# Side-chain replacements in a nanobody against a YdhG-like protein

The target was a YdhG-like domain-containing protein from Bacteroidota.

Target sequence: MKPAEAYILSKPEPFKSVLLELQVLIAHTAPEAELLYKWNLPFYYLNGKMFCFLNFRKRFVDLSFVYGTDLNDPEGHLVAGEGRKRLRSLRYKGVEDIDAEVIIYFLEQLRKICRG

Starting nanobody, numbered sequentially along the chain: QVQLQESGGGLVQAGGSLRLTCALSERTDGIEYLGWFRQPPGKEREFVASLSWSGSETHYTDSVKGRFTISRDNAENTLYLQMNSLKTEDTAVYYCAALDLDVGRGGGPYVYWGQGTQVTVSS

Backbone model:
């Protein structure tokens, strides 16, 4: 079992189900992306560029975007949190909080940034 | 560019404690995580612990949980690794690291590394 997958499967519900659904959405939207385990977290890479990662926080799951300040977010979905300069996140407490259209909207922007 | 300098390594008996220190020359925009890695003899460098810049988030590899504590002093721009209940398998060169996510500096995230400090745990 790959370390990033082991990370996801080790988390308690409801956060394990959130992580699994995010993994499916990212794989569907950016099938060329590679999932690696770095800094004790599952990081996604596209063309050698780290662009997002999954992060179990104690009371929620972060989907964090490396190019967060470069993303167009007219409806204000992204959060910076704890004094972050560049990272922006979508935060989920359960599967019911996941809005696939919002995630796809940001992932498509990230794909364009990473492709050039 | 940030420069990282470790200190506090040395020889210690099993069961003992050491505190590693890492001085950062400055914060650059884009550093989001600070961490410690180690390279045991004959092995590849491995993750030990990380701390988000704000201090709100920590991660530890399983073999050090409950024994090691990562922390930072904002006023002194210094990262620490408190290592308690040391075991012979903790013997390694320890490296301080900073994960810089500023993609405007040559296109990708990068890790700044210190020079390393030797920790030797004798039985």
């Amino acid at each position: 079992m790959k370390p990033a997958e082991a990370y996801i499967l080790s988390k308690p519900e409801p956060f394990k189900s959130v992580l699994l659904e995010l993994q499916v959405l990212i794989a569907h939207t950016a099938p060329e992306a590679e999932l690696l385990y770095k800094w004790n977290l599952p990081f996604y890479y596209l063309n050698g560029k780290m662009f997002c990662f999954l992060n179990f926080r104690k009371r929620f799951v972060d989907l964090s975007f490396v190019y967060g300040t470069d993303l167009n977010d007219p409806e204000g979905h992204l959060v910076a949190g704890e004094g972050r300069k560049r990272l922006r996140s979508l935060r989920y407490k359960g599967v019911e909080d996941i809005d696939a259209e919002v995630i796809i909207y940001f992932l498509e922007q990230l794909r364009k940034i990473c492709r050039g | 560019q940030v420069q990282l300098q470790e200190s506090g390594g040395g020889l210690v008996q099993a069961g003992g404690s050491l505190r590693l220190t890492c001085a950062l020359s400055e914060r650059t925009d884009g550093i989001e995580y600070l961490g410690w890695f180690r390279q045991p003899p004959g092995k590849e460098r491995e993750f030990v612990a990380s701390l988000s810049w704000s201090g709100s988030e920590t991660h530890y590899t399983d073999s050090v949980k409950g024994r090691f504590t990562i922390s930072r002093d904002n006023a002194e721009n210094t990262l620490y690794l408190q290592m308690n209940s040391l075991k012979t398998e903790d013997t390694a060169v320890y490296y301080c690291a900073a994960l810089d996510l500023d993609v405007g500096r040559g296109g990708g995230p990068y890790v700044y590394w210190g020079q390393g400090t030797q920790v030797t745990v004798s039985s």

Every structure and every effect on binding described here was predicted by computer, and none was measured.

## CDR3 beside target K49

Replacing G with D at position 108 of the nanobody was predicted to stabilize the complex. The glycine, in CDR3, had made no lasting contact, whereas the aspartate formed a salt bridge with target K49 and a hydrogen bond with target Y67. Binder R27 also lost its contact with the like-charged target K85, and binder E32 lost a hydrogen bond to the backbone of target R86. Giving the lysine an acidic partner probably accounted for the gain, and this mutant became the parent sequence.

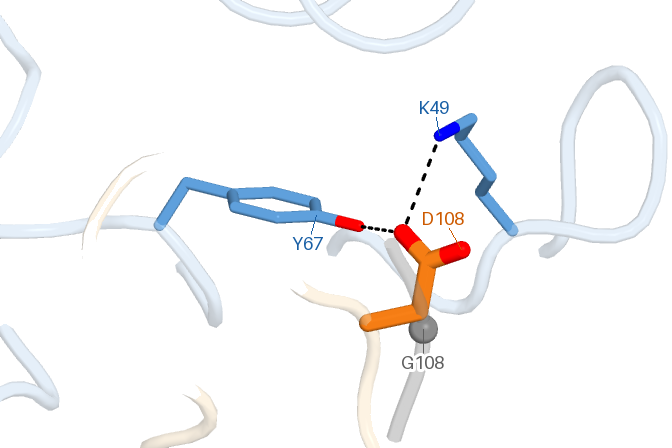
G to D at position 108 with target K49 and Y67, showing the old side chain in gray, the new one in orange and target residues in blue. Each close-up shows one of several predicted models, with close polar atoms joined by dashes; the text follows the consensus of the predictions, so the two can differ.

## CDR1 and the surroundings of target R84 and W39

With E to D at position 32, predicted binding was much weaker than for the parent sequence. This CDR1 glutamate had paired with target R84 and rested against target L87. Aspartate kept the charge but, being one carbon shorter, lost the salt bridge and only grazed L87. It may have left a charge at the interface without a partner. The replacement was dropped.

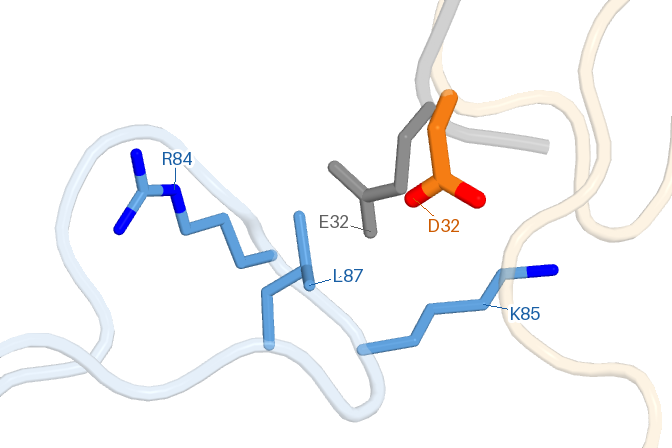
E to D at position 32, with target R84, K85 and L87.

A mutant combining E to T at position 32 with S to N at position 56 was predicted to bind about as tightly as the parent sequence. Threonine also gave up the salt bridge to target R84 and most of the contact with L87. In CDR2, the serine had brushed target R57 and E82, while the asparagine found no steady partner. Losing the salt bridge was therefore unlikely to be the whole explanation for the aspartate result, although the second replacement clouded the comparison. Neither was kept.

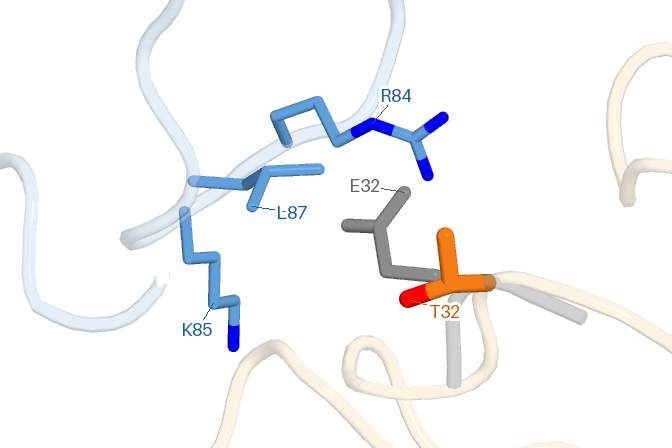
E to T at position 32, with target R84, K85 and L87.

A to Y at position 98 was predicted to destabilize the complex and was not retained. Both residues, at the base of CDR3, made only marginal contact with target W39, so the large ring added nothing to the interface. The contacts did not explain the loss, though crowding within the nanobody was one possibility.

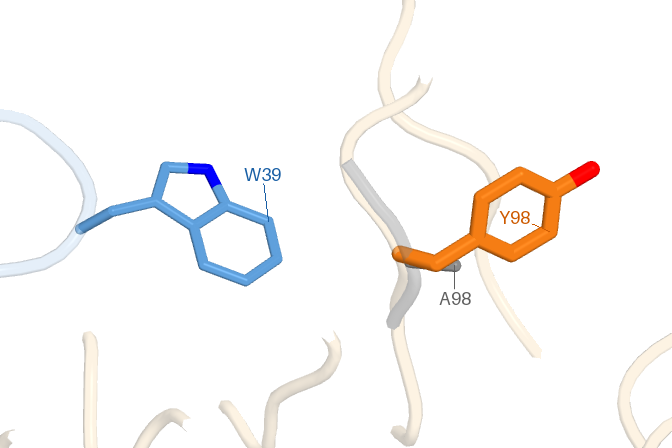
A to Y at position 98, with target W39.

Predicted binding was essentially unchanged by L to M at position 34 in CDR1. Leucine and methionine are hydrophobic residues of similar size, and each lay at the very edge of contact with target W39. The parent sequence kept its leucine.

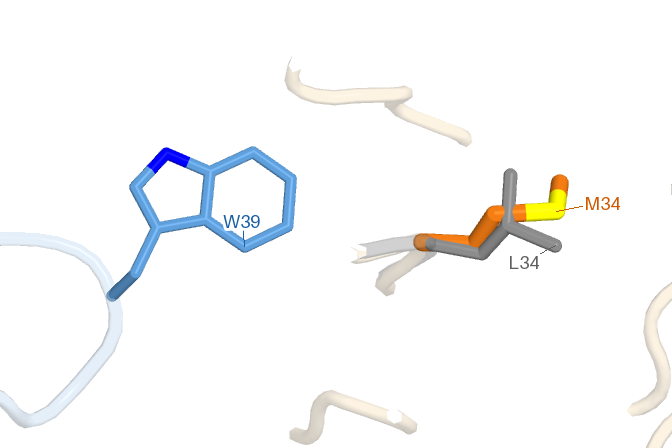
L to M at position 34, with target W39.

## CDR3, CDR2 and the polar groups of the target

The mutant carrying D to N at position 100 and V to E at position 111, both in CDR3, was predicted to bind more tightly. Position 100 had no steady target contact before or after losing its charge. At position 111, the valine's nonpolar contact with target W39 gave way to a hydrogen bond, which suits a carboxylate because the tryptophan ring carries an NH donor.

Elsewhere in the loop, binder L101 reached target F53, binder D102 met target K85, and the backbone of binder R105 bonded to target D70. The benefit could not be assigned to either replacement alone, and both entered the parent sequence.

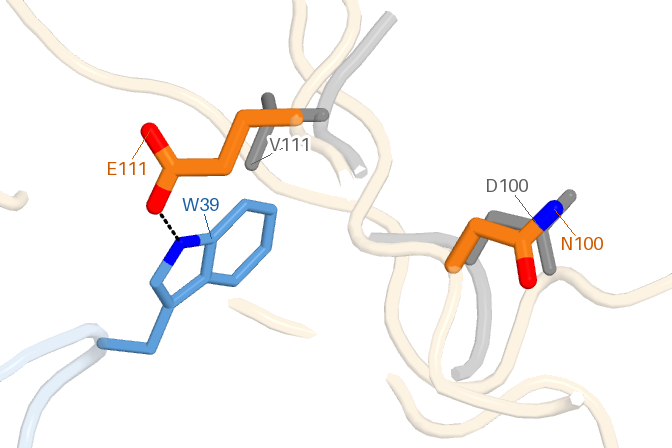
V to E at position 111 and D to N at position 100, with target W39.

E to D at position 57 left the predicted stability of the complex about the same. The CDR2 glutamate had formed a hydrogen bond with target N55 and salt bridges with target R57 and R84. The shorter aspartate held on to N55 and R57 but no longer reached R84, which suggested that this particular salt bridge was dispensable. Glutamate stayed.

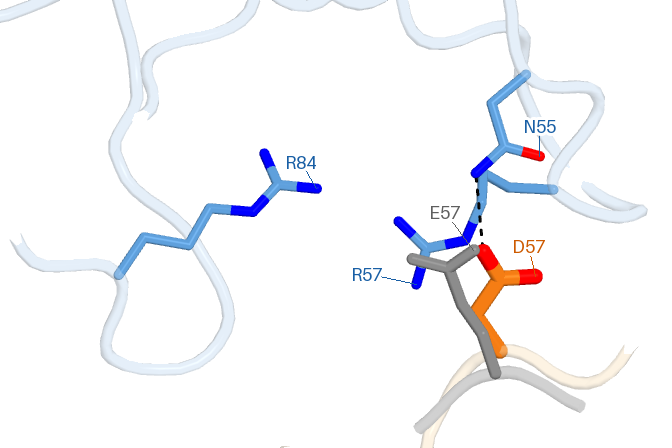
E to D at position 57, with target N55, R57 and R84.

V to F at position 103 in CDR3 made little difference to predicted binding. The valine had lain against target Y67, and the phenylalanine extended that contact to target V66 and R86. The backbone at binder positions 103 and 104 gained hydrogen bonds to R86, but binder D102 lost its salt bridge to that arginine, and backbone bonds to target D70 and Y67 disappeared. The loop seemed to have traded one set of interactions for another, and the replacement was set aside.

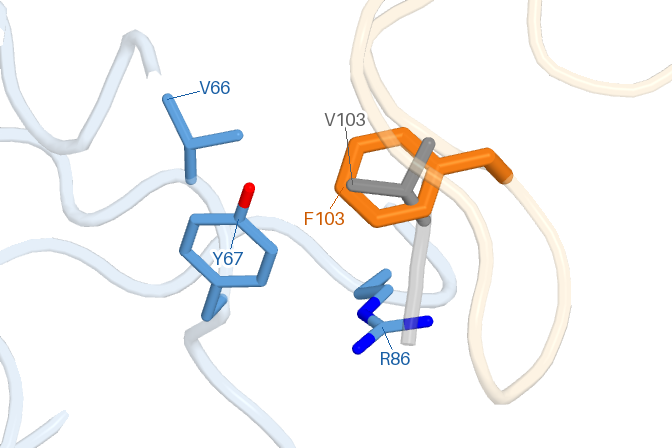
V to F at position 103, with target V66, Y67 and R86.

## Residues facing target N55 and the R84 to L87 loop

Pairing E to Y at position 32 with R to N at position 105 produced no appreciable change in predicted binding. The tyrosine lay against target R84 and L87, with a hydrogen bond to R84 in place of the salt bridge. The asparagine in CDR3 lost the backbone bond that the arginine had made to target D70. An uncharged ring thus appeared acceptable at position 32, at least in this combination. The parent sequence was unchanged.

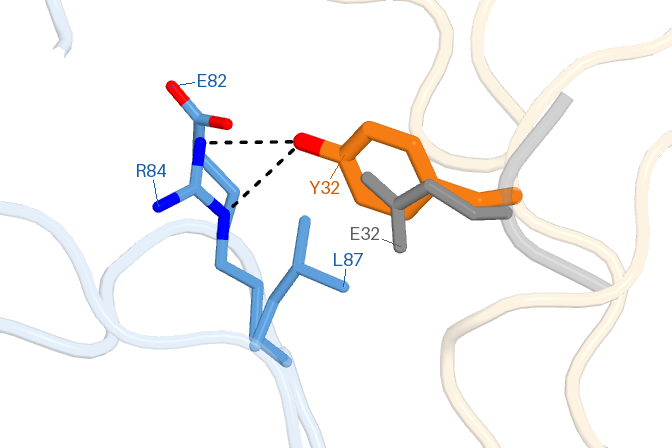
E to Y at position 32, with target E82, R84 and L87.

Y to H at position 33 was predicted to destabilize the complex severely. This CDR1 tyrosine had covered target W39, L41 and F53 while hydrogen bonding to target N55. Histidine retained only the W39 contact, and binder E57 lost its salt bridge to target R84. The smaller, more polar ring probably could not span the hydrophobic patch and reach the asparagine, so tyrosine was retained.

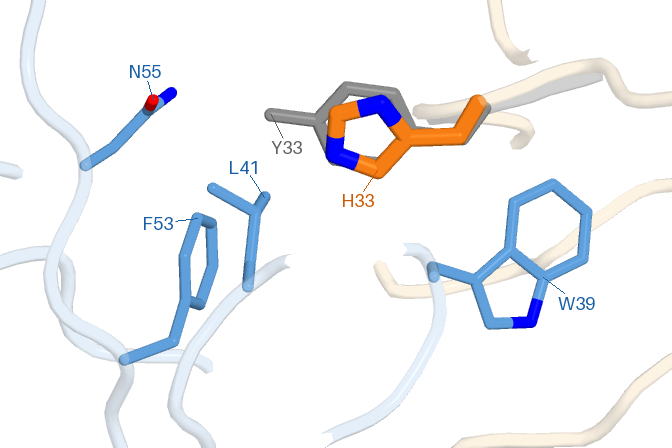
Y to H at position 33, with target W39, L41, F53 and N55.

After D to G at position 102 in CDR3, the nanobody was predicted to bind about as well as before. The aspartate had contacted target K85 and bonded to both the side chain and backbone of target R86, whereas glycine scarcely reached R86. Binder T28 and E32 picked up hydrogen bonds to K85, perhaps in compensation. Binder Y33 also lost its contacts with target L41 and N55, a hint that these were not always essential. The mutant was not carried forward.

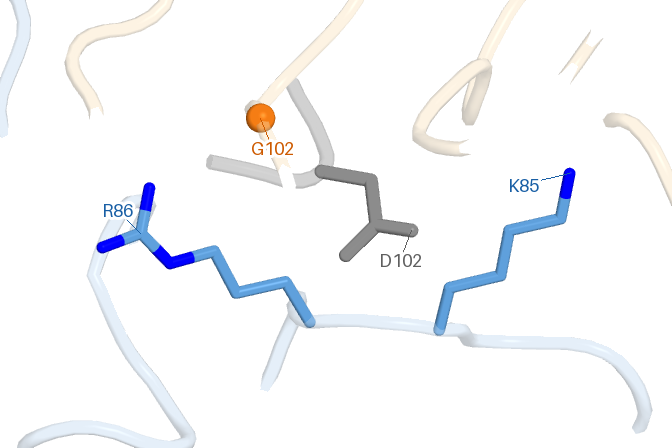
D to G at position 102, with target K85 and R86.

E to F at position 32 together with D to E at position 102 was likewise neutral for predicted binding. Phenylalanine lay against target R84 and L87 with no salt bridge. The longer acid at position 102 bonded to the backbone of target K85, R86 and L87, but lost the charge pairing with R86. Both positions appeared to allow more than one way of meeting this loop, and neither replacement was adopted.

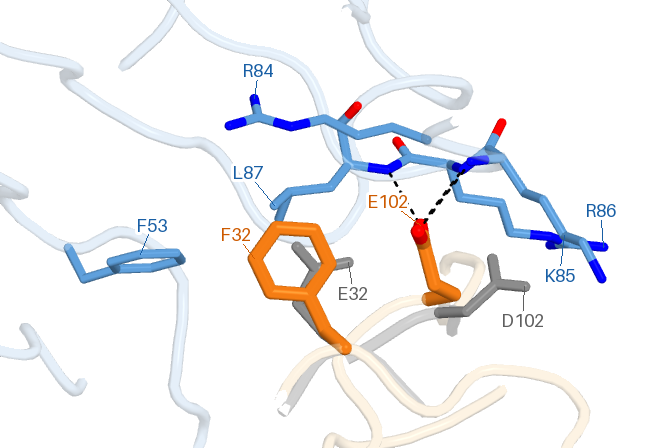
D to E at position 102 and E to F at position 32, with target F53, R84, K85, R86 and L87.

## CDR3, CDR1 and the hydrophobic face of the target

Predicted binding was stronger with N to R at position 100. Like the asparagine, the arginine made no steady contact with the target, so any effect was presumably indirect. Its neighbor, binder L101, gained contacts with target F43 and M50, while target R86 switched its salt bridge from binder D102 to binder D29. The arginine may have favored a CDR3 shape that seated the leucine more fully. This mutant became the parent sequence.

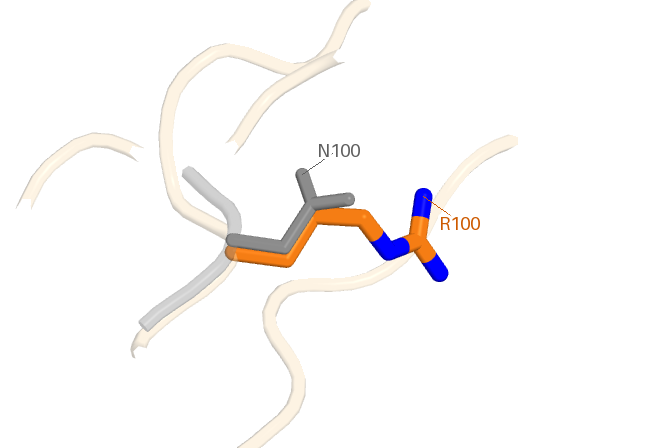
N to R at position 100, with no target residue near enough to be drawn.

A mutant with Y to F at position 33 and V to Y at position 103 was predicted to bind far more weakly. Phenylalanine preserved the contacts with target W39, L41 and F53 but had no hydroxyl to bond with N55. The new tyrosine at position 103 engaged target K85, abandoning the valine's side-chain contact and backbone hydrogen bond with target Y67. The salt bridge from binder D29 to target R86 also broke. Either replacement or both could have been responsible, and both were discarded.

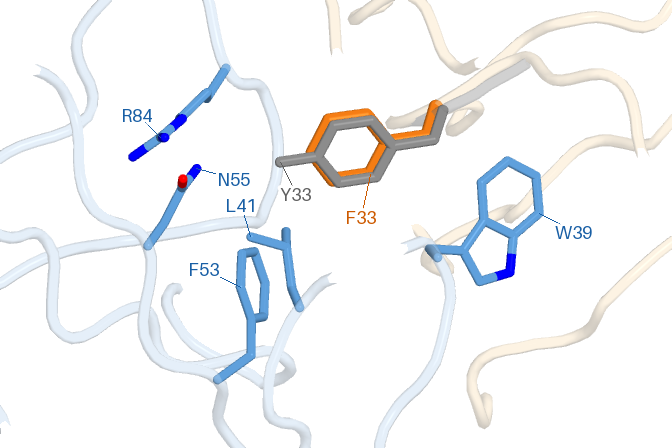
Y to F at position 33, with target W39, L41, F53, N55 and R84.

A to Y at position 97, at the start of CDR3, was predicted to destabilize the complex greatly. The alanine had been part of a pocket around target W39. Tyrosine still touched the tryptophan, but binder Y33, F47 and S50 all lost contact with it. The bulky ring had probably displaced W39 from its seat, and the alanine was kept.

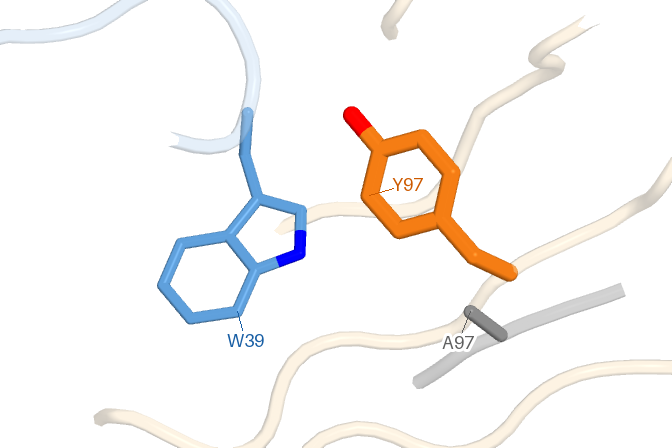
A to Y at position 97, with target W39.

Predicted binding fell sharply with A to P at position 98. Proline, like alanine, hardly met target W39, and the losses appeared farther away. Binder V103 lost its backbone bond to target Y67, binder D102 no longer lay against target R86, and binder D29 lost its salt bridge to R86. Proline restricts the backbone and lacks an amide hydrogen, so it may have distorted the base of CDR3. Along with the tyrosine result, this suggested a structural role for the alanine, which stayed.

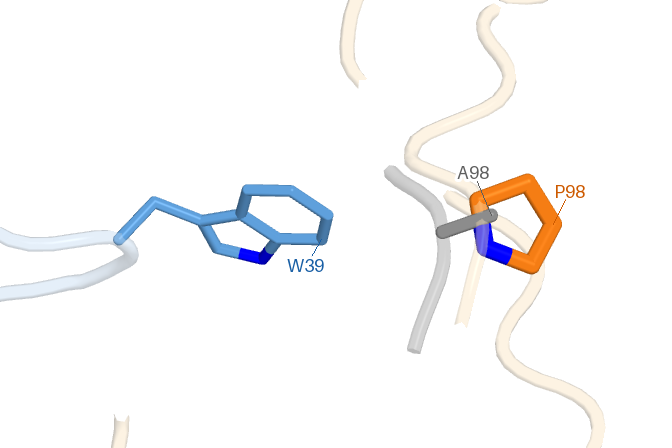
A to P at position 98, with target W39.

The mutant with L to F at position 101 in CDR3 was predicted to bind more weakly. The leucine had nestled among target F43, M50, F53, V66 and L87. Phenylalanine lost F43 and touched R86 instead, while binder D29 and E32 lost their salt bridges to target R84, K85 and R86. The flat, rigid ring apparently fitted this hollow less well than the branched leucine, and it was not adopted.

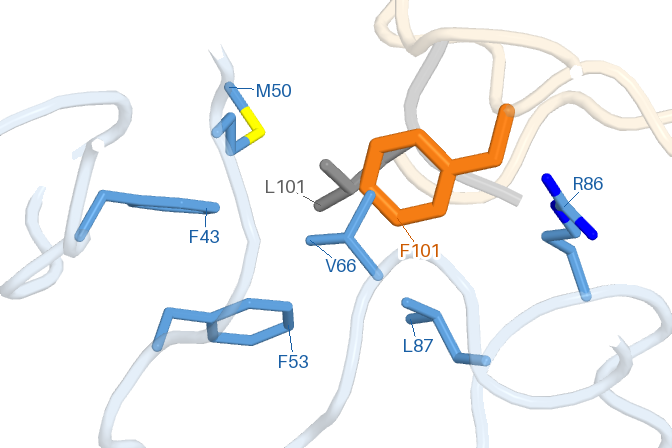
L to F at position 101, with target F43, M50, F53, V66, R86 and L87.

## The complex as a whole

The best design differed from the start by D to R at position 100 (by way of N), G to D at position 108 and V to E at position 111. It was predicted to bind much more tightly than the starting nanobody, and its interface was modelled with confidence.

Final sequence: QVQLQESGGGLVQAGGSLRLTCALSERTDGIEYLGWFRQPPGKEREFVASLSWSGSETHYTDSVKGRFTISRDNAENTLYLQMNSLKTEDTAVYYCAALRLDVGRGGDPYEYWGQGTQVTVSS

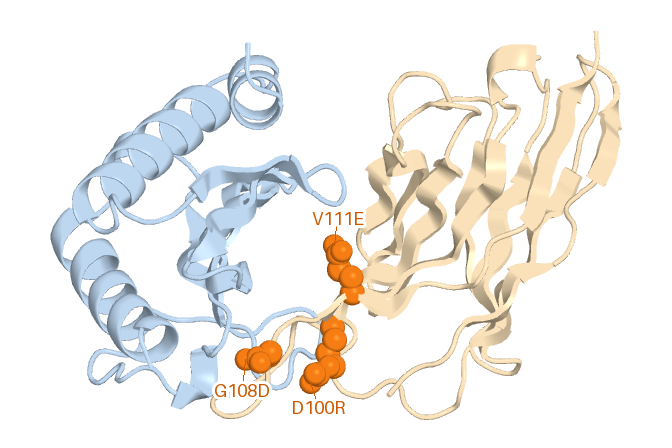
The whole final complex, with the target in pale blue, the binder in pale orange and the side chains that differ from the start as orange spheres.

## What the target wants from a binder

The predictions favored a close-fitting pocket for target W39, lined by binder Y33, F37, F47, S50, A97 and L99. They favored tyrosine at position 33, where it could span the hydrophobic surface and reach target N55, and leucine at position 101 for the hollow formed by target F43, M50, F53, V66 and L87.

Around this core, the predictions favored an acid at position 108 facing target K49 and a loop-supporting arginine at position 100, though the arginine's role was only inferred. Glutamate at position 111 offered a hydrogen bond to W39, but its benefit was never isolated. Binder D29, E32 and E57 complemented the target's basic residues, yet individual salt bridges were often expendable, and positions 32, 57 and 102 each accepted alternatives.

The predictions argued against bulk at positions 97 and 98, proline at 98, histidine at 33, phenylalanine at 101 and aspartate at 32, as well as phenylalanine at 33 combined with tyrosine at 103.